# Reshaping an antibody against a Bradyrhizobium DsrE/DsrF-like protein

The surface this antibody Fv covered on its target, a DsrE/DsrF-like family protein from Bradyrhizobium, was a patchwork of helices, strand edges and loops, mixing charged side chains with exposed backbone. All structures and binding effects here were predicted from modelled interfaces, and none was measured.

Target: MVYHLSDAKKVNFVLGSIQNHIDGVGGPEHVTIALVIHGPALKAFHRAHANPDISKRVGDFSKDGVELAACGNTMKAQNVTLTDLLPGFANAERGGVVRLAKLQAQGYLYLRP

Starting antibody: VH: EVQLVQSGAEVKKPGASVKVSCEASGYTFTSYLINWVRQATGQGPEWMGWMNPKSGITGYAQKFQGRVTLTGDTSISTAYMELSSLRSEDTAVYYCARLPLAYGNGPILGLDLWGRGTLVTVSS VL: DIVMTQSPSILSASVGDRVTITCRASQTIGYRLAWYQQKPAEAPKLLIYKASKLQSGVPSRFSGSGSGTEFTLTISSLQPDDFGIYYCQQKFFDDINFGQGTKVEIK

Structure prediction before any mutation:
């Protein structure tokens, strides 16, 4: 499954949806999940702006093997690098839309809660 | 009789290109990704890229970006790997291998079927 | 790139021994790991996928465990047919990376 997050107002809802997905299948080993973040939502994942709840949930998802991808174009627009983001992110250097297309070409189903 | 059958060994000079074929049989060609992996003598495997035979969409390893082209022909269930601007360091056995598609609630499987490999020798 | 580091590089063991090979990822990869066996002049053969799932046709003496950054392949009772080189492989982001290999030799 690949979750697409761009709306800053949807950050907590999408993170909750991912956790409910993992719990619903009986644990992280039973599902393959990616989260692709672009646009305004990425700011919630800056080390300087992230609240403790988001930091903990992101850390837990990283340990569970959720792919955390930040759109490279958004990172440039926000003037941040991977070291400015919470730990566990990868840079989708060619853009978040390109990463979404490549994940779907590998059989990931698209979800935008 | 599920198998991947690769083209024969090649000897090339530096600067040339090589194109290796991989013919699938005994399974639905468009239901799996085709990956290409090379292995030099005494070295571990080195992944080059994947190709979706249905869509033609590819993902290349950064090391090979700009030199490798992965293609397929669904009418003959055949995948191709072309490597350009060959160097002596490109001397290796080149494998095709399939990867099951990831499904929304299903796990990604490993490379469960491999060709026998194609030796490509690059020498002056 | 995610670097996969195997240990030991070479392992000598007797028939019947319990053999353990480890693989360490440079960052967390969850359960996105496979193990392969390669015999001389052959293609790699898939043994374990998703860290712990046994591939069809692979003997039950092979098992995998671990998650995150630390993974283990275990052969519960080494057989003469088990000598060769073992590789771990990850697919977490776009790239696939293999470990450098562990050669298992029979004493």
């Amino acid at each position: 499954m690949v979750y697409h997050l761009s709306d800053a107002k949807k950050v907590n809802f999408v993170l909750g949806s991912i956790q409910n997905h993992i719990d619903g299948v009986g644990g992280p080993e039973h599902v393959t999940i990616a989260l692709v973040i672009h646009g305004p939502a990425l700011k919630a994942f800056h080390r300087a702006h992230a609240n403790p709840d988001i930091s903990k949930r992101v850390g837990d998802f990283s340990k569970d093997g959720v792919e955390l991808a930040a759109c490279g174009n958004t990172m440039k627009a926000q003037n941040v690098t991977l070291t400015d983001l919470l730990p566990g992110f990868a840079n989708a250097e060619r853009g978040g839309v390109v990463r979404l297309a490549k994940l779907q070409a590998q059989g990931y189903l698209y979800l935008r809660p | 009789e599920v198998q991947l059958v690769q083209s024969g060994a090649e000897v090339k000079k530096p600067g040339a290109s090589v194109k290796v074929s991989c013919e699938a049989s005994g399974y639905t060609f468009t239901s799996y990704l085709i990956n290409w992996v090379r292995q030099a003598t005494g070295q571990g495997p080195e992944w080059m890229g994947w190709m979706n035979p249905k869509s033609g969409i590819t993902g290349y390893a950064q090391k090979f970006q700009g030199r490798v082209t992965l293609t397929g022909d669904t009418s003959i269930s055949t995948a191709y790997m072309e490597l350009s601007s060959l160097r002596s360091e490109d001397t290796a056995v080149y494998y095709c291998a399939r990867l099951p598609l990831a499904y929304g609630n299903g796990p990604i499987l490993g490379l469960d079927l491999w060709g026998r490999g194609t030796l490509v020798t690059v020498s002056s | 790139d995610i670097v996969m580091t195997q240990s030991p590089s070479i392992l000598s063991a007797s028939v019947g021994d319990r053999v353990t090979i480890t693989c360490r990822a440079s960052q967390t990869i969850g359960y996105r790991l496979a193990w392969y066996q390669q015999k001389p002049a052959e293609a790699p053969k898939l043994l374990i996928y998703k860290a712990s799932k046994l591939q069809s046709g692979v003997p039950s003496r092979f098992s995998g465990s671990g998650s995150g950054t630390e993974f283990t392949l275990t052969i519960s009772s080494l057989q003469p047919d088990d000598f060769g080189i073992y590789y771990c492989q990850q697919k977490f982001f776009d790239d696939i990376n293999f470990g450098q290999g562990t050669k298992v030799e029979i004493k």

Numbering runs sequentially along each chain. Antibody residues are marked heavy or light, and all others are the target's. The starting antibody was the first lead.

## 1. Heavy W50L and light K50E

Heavy Trp50 lay against target Lys102, Ala105 and Gln106, while light Lys50 hydrogen-bonded to the Glu29 backbone. The variant was predicted to lose much affinity. Heavy Leu50 only grazed Gln106, and light Glu50 only Glu29. Lost helix coverage and repulsion between the glutamates were both plausible causes.

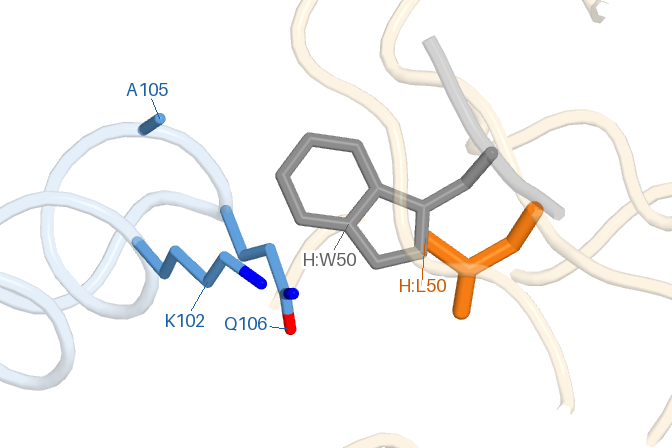
Heavy W50L beside target Lys102, Ala105 and Gln106, with the old side chain gray, the new one orange and target residues blue. Here and below, any dashes link polar atoms that lie close in one sampled model; only those that persist from model to model count as bonds in the text.

## 2. Heavy N52I and light F92H

Heavy Asn52 hydrogen-bonded to the target's Ala105 backbone, and light Phe92 covered Gly65, Val66 and Glu67. With these edits, modelled binding appeared diminished. Heavy Ile52 reached Ala105 and Gln106, but heavy Leu33, Trp50 and Ile57 lost contacts there, suggesting crowding. The more polar light His92 kept little hold on its patch.

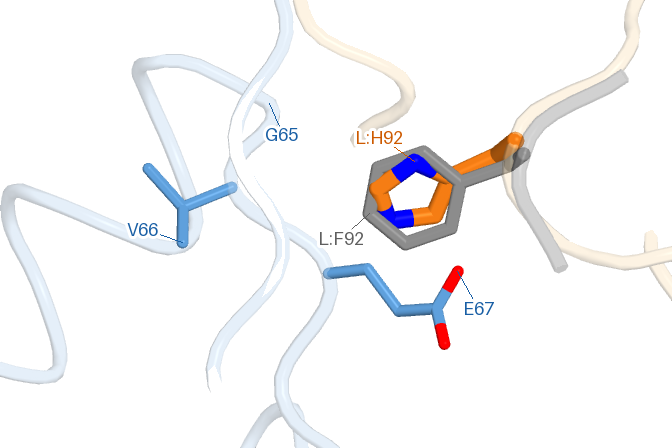
Light F92H beside target Gly65, Val66 and Glu67.

## 3. Heavy L101I and N105Y

Heavy Leu101 rested on target Gln106, and heavy Asn105 brushed His30. The edits were predicted to leave binding about the same, so the lead stayed. Heavy Ile101 loosened from Gln106 while heavy Tyr105 spread over Met1, His21 and Val31, perhaps offsetting the loss.

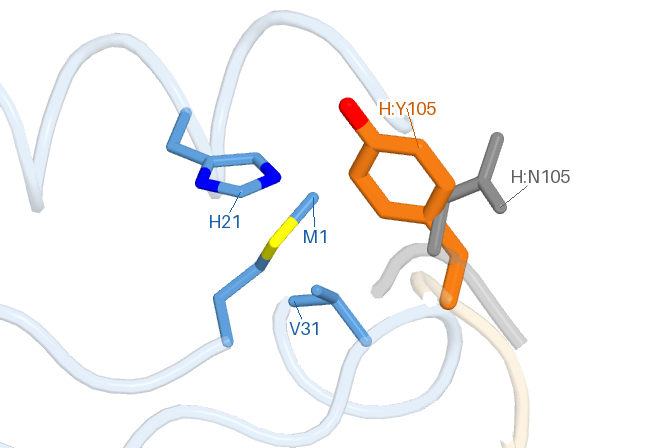
Heavy N105Y beside target Met1, His21 and Val31.

## 4. Heavy Y103N

Heavy Tyr103, in CDR-H3, only skimmed target Gly107. The computed verdict was an improved binder, which became the current lead. Heavy Asn103 had no lasting target contact, so contacts did not explain the gain. Shedding a bulky, little-used ring may have helped the loop settle.

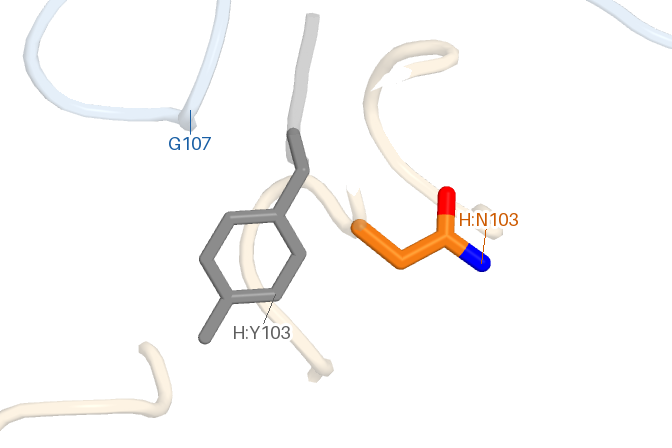
Heavy Y103N beside target Gly107.

## 5. Heavy W50Y and light I29K

Heavy Trp50 spanned target Lys102, Ala105 and Gln106, and light Ile29 grazed Gly65. The variant performed far worse than the current lead in the predictions. Heavy Tyr50 hydrogen-bonded to Gln106 but, like leucine earlier, left Lys102 and Ala105 uncovered. Tryptophan's breadth probably mattered, though light Lys29, with only faint contacts, may also have cost something.

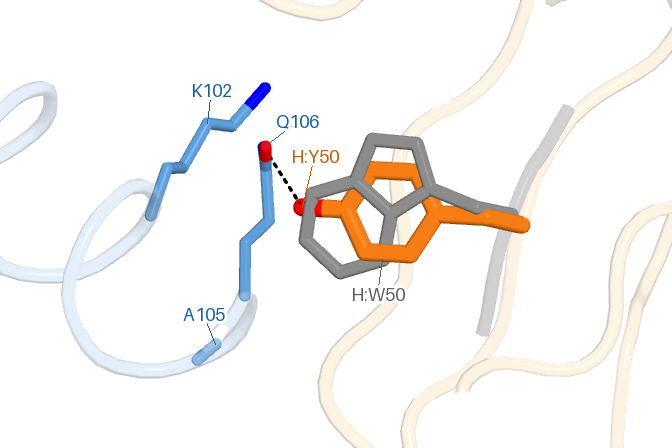
Heavy W50Y beside target Lys102, Ala105 and Gln106.

## 6. Heavy G106P and P107T

Heavy Gly106 brushed target Met1 and Thr32, while heavy Pro107 sat against Thr32 and Tyr108, with a backbone hydrogen bond to Thr32. The pair was predicted to lower affinity. Heavy Pro106 took over bonding to Thr32 and met His30 and Val31, but heavy Thr107 made little contact and light Tyr31 left Pro28. Moving the rigid proline probably reshaped the loop.

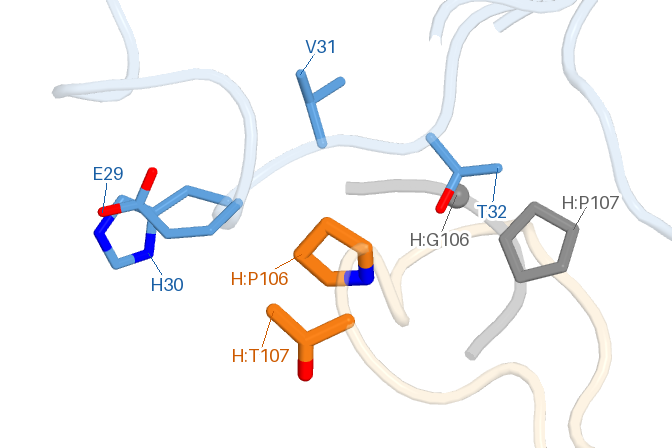
Heavy G106P and P107T near target Glu29, His30, Val31 and Thr32, with the old binder laid onto the new pose.

## 7. Light I29L and Y31P

Light Ile29 skimmed target Gly65, and light Tyr31 leaned on Pro28 and Glu29. This variant was expected to lose affinity. Light Leu29 grazed Ser62, light Pro31 met Asp64 instead, and light Arg32 lost its bonds to Ile33 and Tyr108. Giving up an aromatic ring against the target's proline was a likely cost.

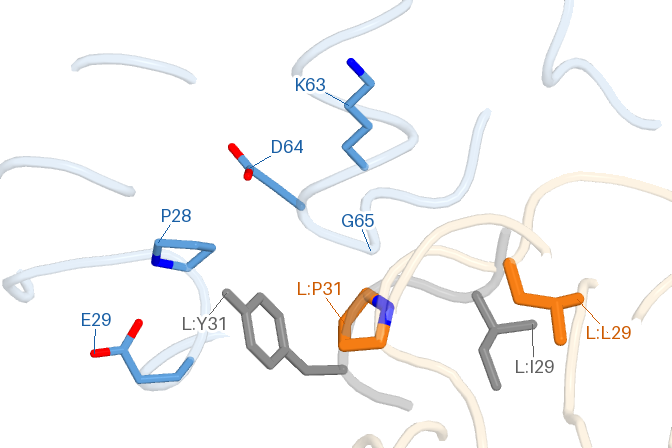
Light I29L and Y31P near target Pro28, Glu29, Asp64 and Gly65.

## 8. Light R32E

Light Arg32 hydrogen-bonded to target Tyr108 and the Ile33 and Gly65 backbones. After the charge reversal, modelled binding appeared essentially unaffected, and the lead was kept. Light Glu32 made only faint contacts, but heavy Asn105, Pro107 and Ile108 newly engaged His21, His30 and Thr32, respectively. CDR-H3 may have compensated.

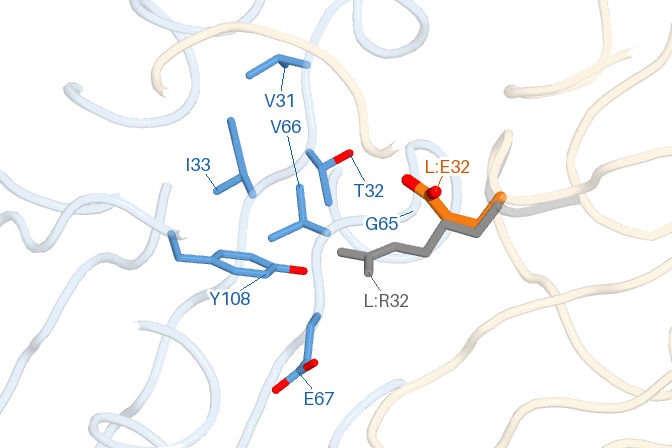
Light R32E near target Thr32, Ile33, Gly65 and Tyr108.

## 9. Heavy L101A and P107H

Heavy Leu101 lay against target Gln106 and Gly107, and heavy Pro107 against Thr32 and Tyr108. The edits made predicted binding much worse. Both replacements hardly reached the target, and light Tyr31 slid from Pro28 and Glu29 to Asp64. Alanine was probably too short, and losing proline may again have unsettled the loop.

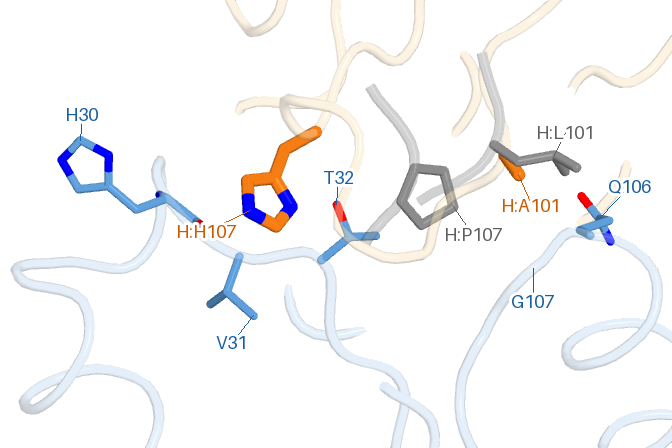
Heavy L101A and P107H near target Val31, Thr32, Gln106 and Gly107, with the old binder laid onto the new pose.

## 10. Heavy L33F

Heavy Leu33, in CDR-H1, pressed against target Gln106. The computed verdict was a severely impaired binder. The complex could not be modelled reliably, leaving the new contacts unknown. The larger ring may not have fitted among the residues surrounding Gln106.

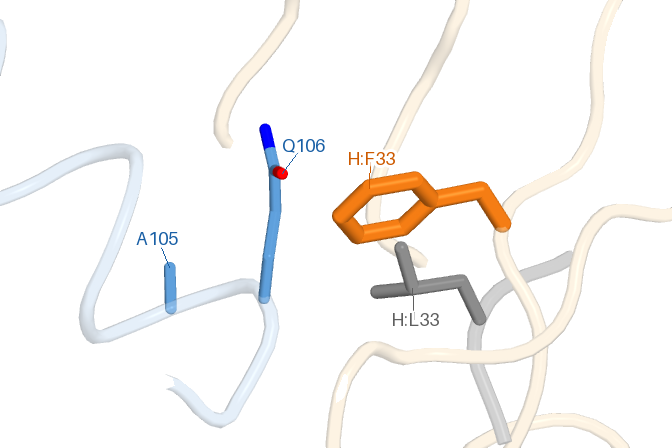
Heavy L33F beside target Ala105 and Gln106.

## 11. Light G30N

Light Gly30 passed lightly over target Lys63, Asp64 and Gly65. The variant was predicted to perform worse than the current lead. Light Asn30 bonded to the Asp64 backbone and met Gly65, but light Tyr31 lost Pro28, and light Arg32 lost Ile33 and Tyr108. The added side chain apparently displaced its neighbours.

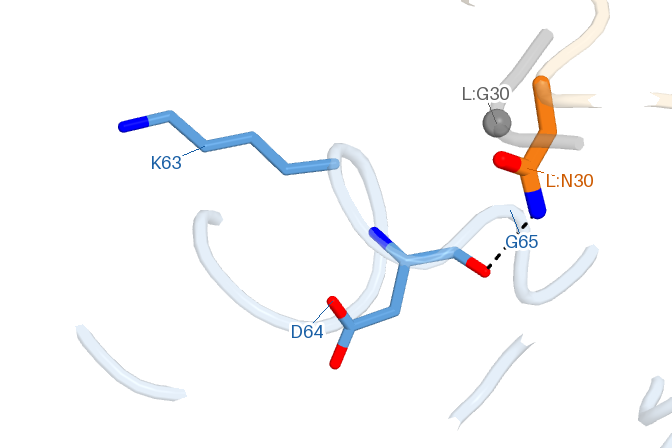
Light G30N beside target Lys63, Asp64 and Gly65.

## 12. Heavy L33Q and light Y31F

Heavy Leu33 contacted target Gln106, and light Tyr31 covered Pro28 and Glu29. The predictions marked the pair as affinity-lowering. Light Phe31 preserved the ring's contacts, whereas polar heavy Gln33 only brushed Ala105 and Gln106. That made the heavy edit the likelier cause, though it was not tested alone.

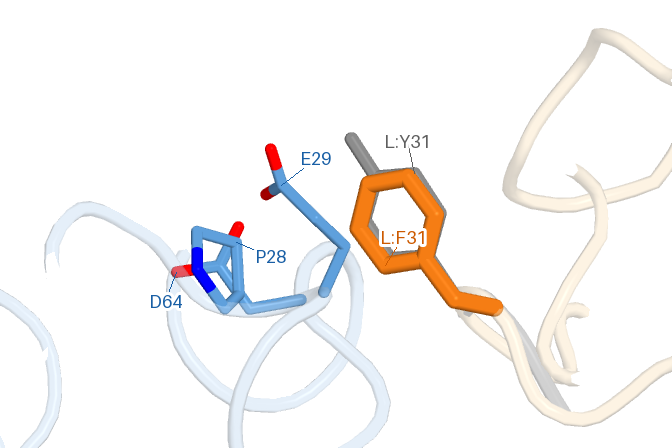
Light Y31F near target Pro28, Glu29 and Asp64.

## 13. Heavy I108P and light F92L

Heavy Ile108 had no persistent target contact, and light Phe92 lay over target Gly65 and Glu67. The variant gained predicted affinity and became the current lead. Heavy Pro108 also stayed clear of the target, light Leu92 kept Gly65, and light Lys50 gained a bond to the Val31 backbone. Proline may have steadied CDR-H3 while leucine preserved a nonpolar contact, but their effects could not be separated.

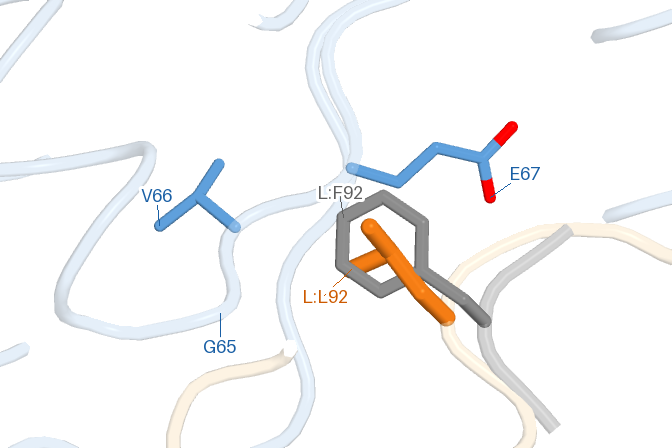
Light F92L beside target Gly65, Val66 and Glu67.

## 14. Heavy G59L and light I29F

Heavy Gly59 grazed target Lys102, and light Ile29 grazed Gly65. With both enlarged, modelled binding appeared greatly diminished. Heavy Leu59 reached Lys102, but heavy Trp50 lost it, suggesting competition for space. Light Phe29 added no contact, and light Leu92 moved from Gly65 to Glu67.

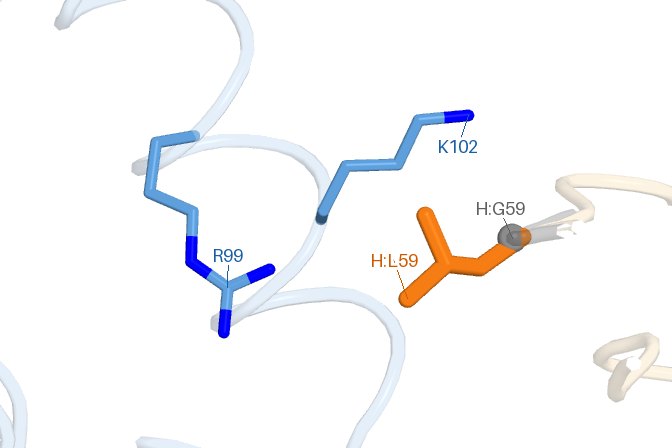
Heavy G59L near target Arg99 and Lys102.

## 15. Heavy N52S and A102V

Heavy Asn52 bonded to the target's Ala105 backbone. Heavy Ala102 touched Gly107 and Tyr108 and paired backbone to backbone with Gln106. The edits were predicted to improve binding and were carried forward. Heavy Val102 kept those interactions and added Thr32, plausibly filling spare room. Heavy Ser52 gave up the hydrogen bond, while heavy Ile57 reached Lys102. Neither edit could be credited alone.

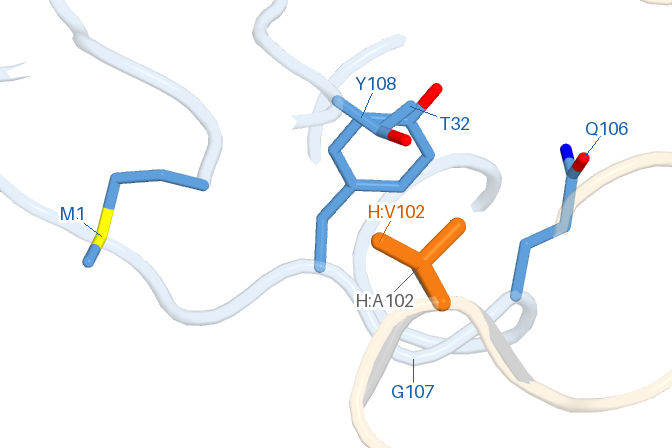
Heavy A102V near target Thr32, Gln106, Gly107 and Tyr108.

## The resulting antibody

Design 15 was the best overall, with a confidently modelled interface and far better predicted binding than the start. It carried heavy N52S, A102V, Y103N and I108P, plus light F92L. In this complex, heavy Asn103 paired with the target's Gly107 backbone and touched Leu109.

Final sequence: VH: EVQLVQSGAEVKKPGASVKVSCEASGYTFTSYLINWVRQATGQGPEWMGWMSPKSGITGYAQKFQGRVTLTGDTSISTAYMELSSLRSEDTAVYYCARLPLVNGNGPPLGLDLWGRGTLVTVSS VL: DIVMTQSPSILSASVGDRVTITCRASQTIGYRLAWYQQKPAEAPKLLIYKASKLQSGVPSRFSGSGSGTEFTLTISSLQPDDFGIYYCQQKLFDDINFGQGTKVEIK

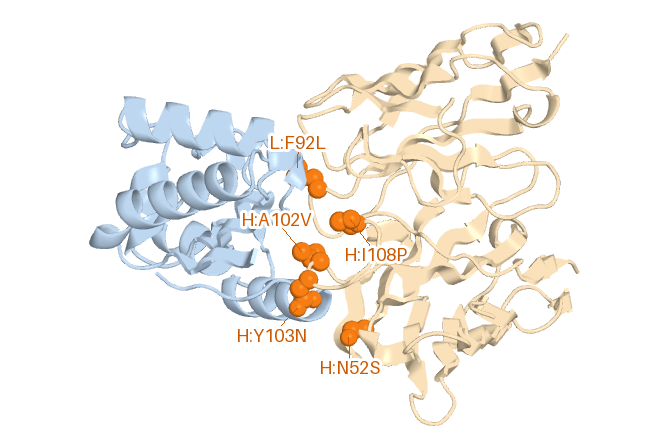
The whole final complex, with the target pale blue, the binder pale orange and side chains that differ from the start as orange spheres.

## What this target wants

The predictions favored a close, largely nonpolar fit around the target's Lys102, Ala105 and Gln106: broad heavy Trp50, flanked by aliphatic heavy Leu33, Ile57 and Leu101. Along Gln106 to Tyr108, they favored backbone pairing from compact heavy Val102 and Asn103, with prolines at heavy 107 and 108.

On the light chain, the favored arrangement put an aromatic ring at 31 against target Pro28 and Glu29, glycine at 30 and leucine at 92 over Gly65. Light Lys50 and Lys91 supplied hydrogen bonds, and light Asp94 a salt bridge to Arg99. Light Arg32 was replaceable despite its bonds.

The predictions argued against extra bulk at heavy 33 or light 30. With less certainty, because the edits were paired, they also disfavored shrinking heavy Trp50 or Leu101, enlarging heavy Gly59, and replacing heavy Pro107 or light Ile29. New contacts tended not to pay when they displaced established ones.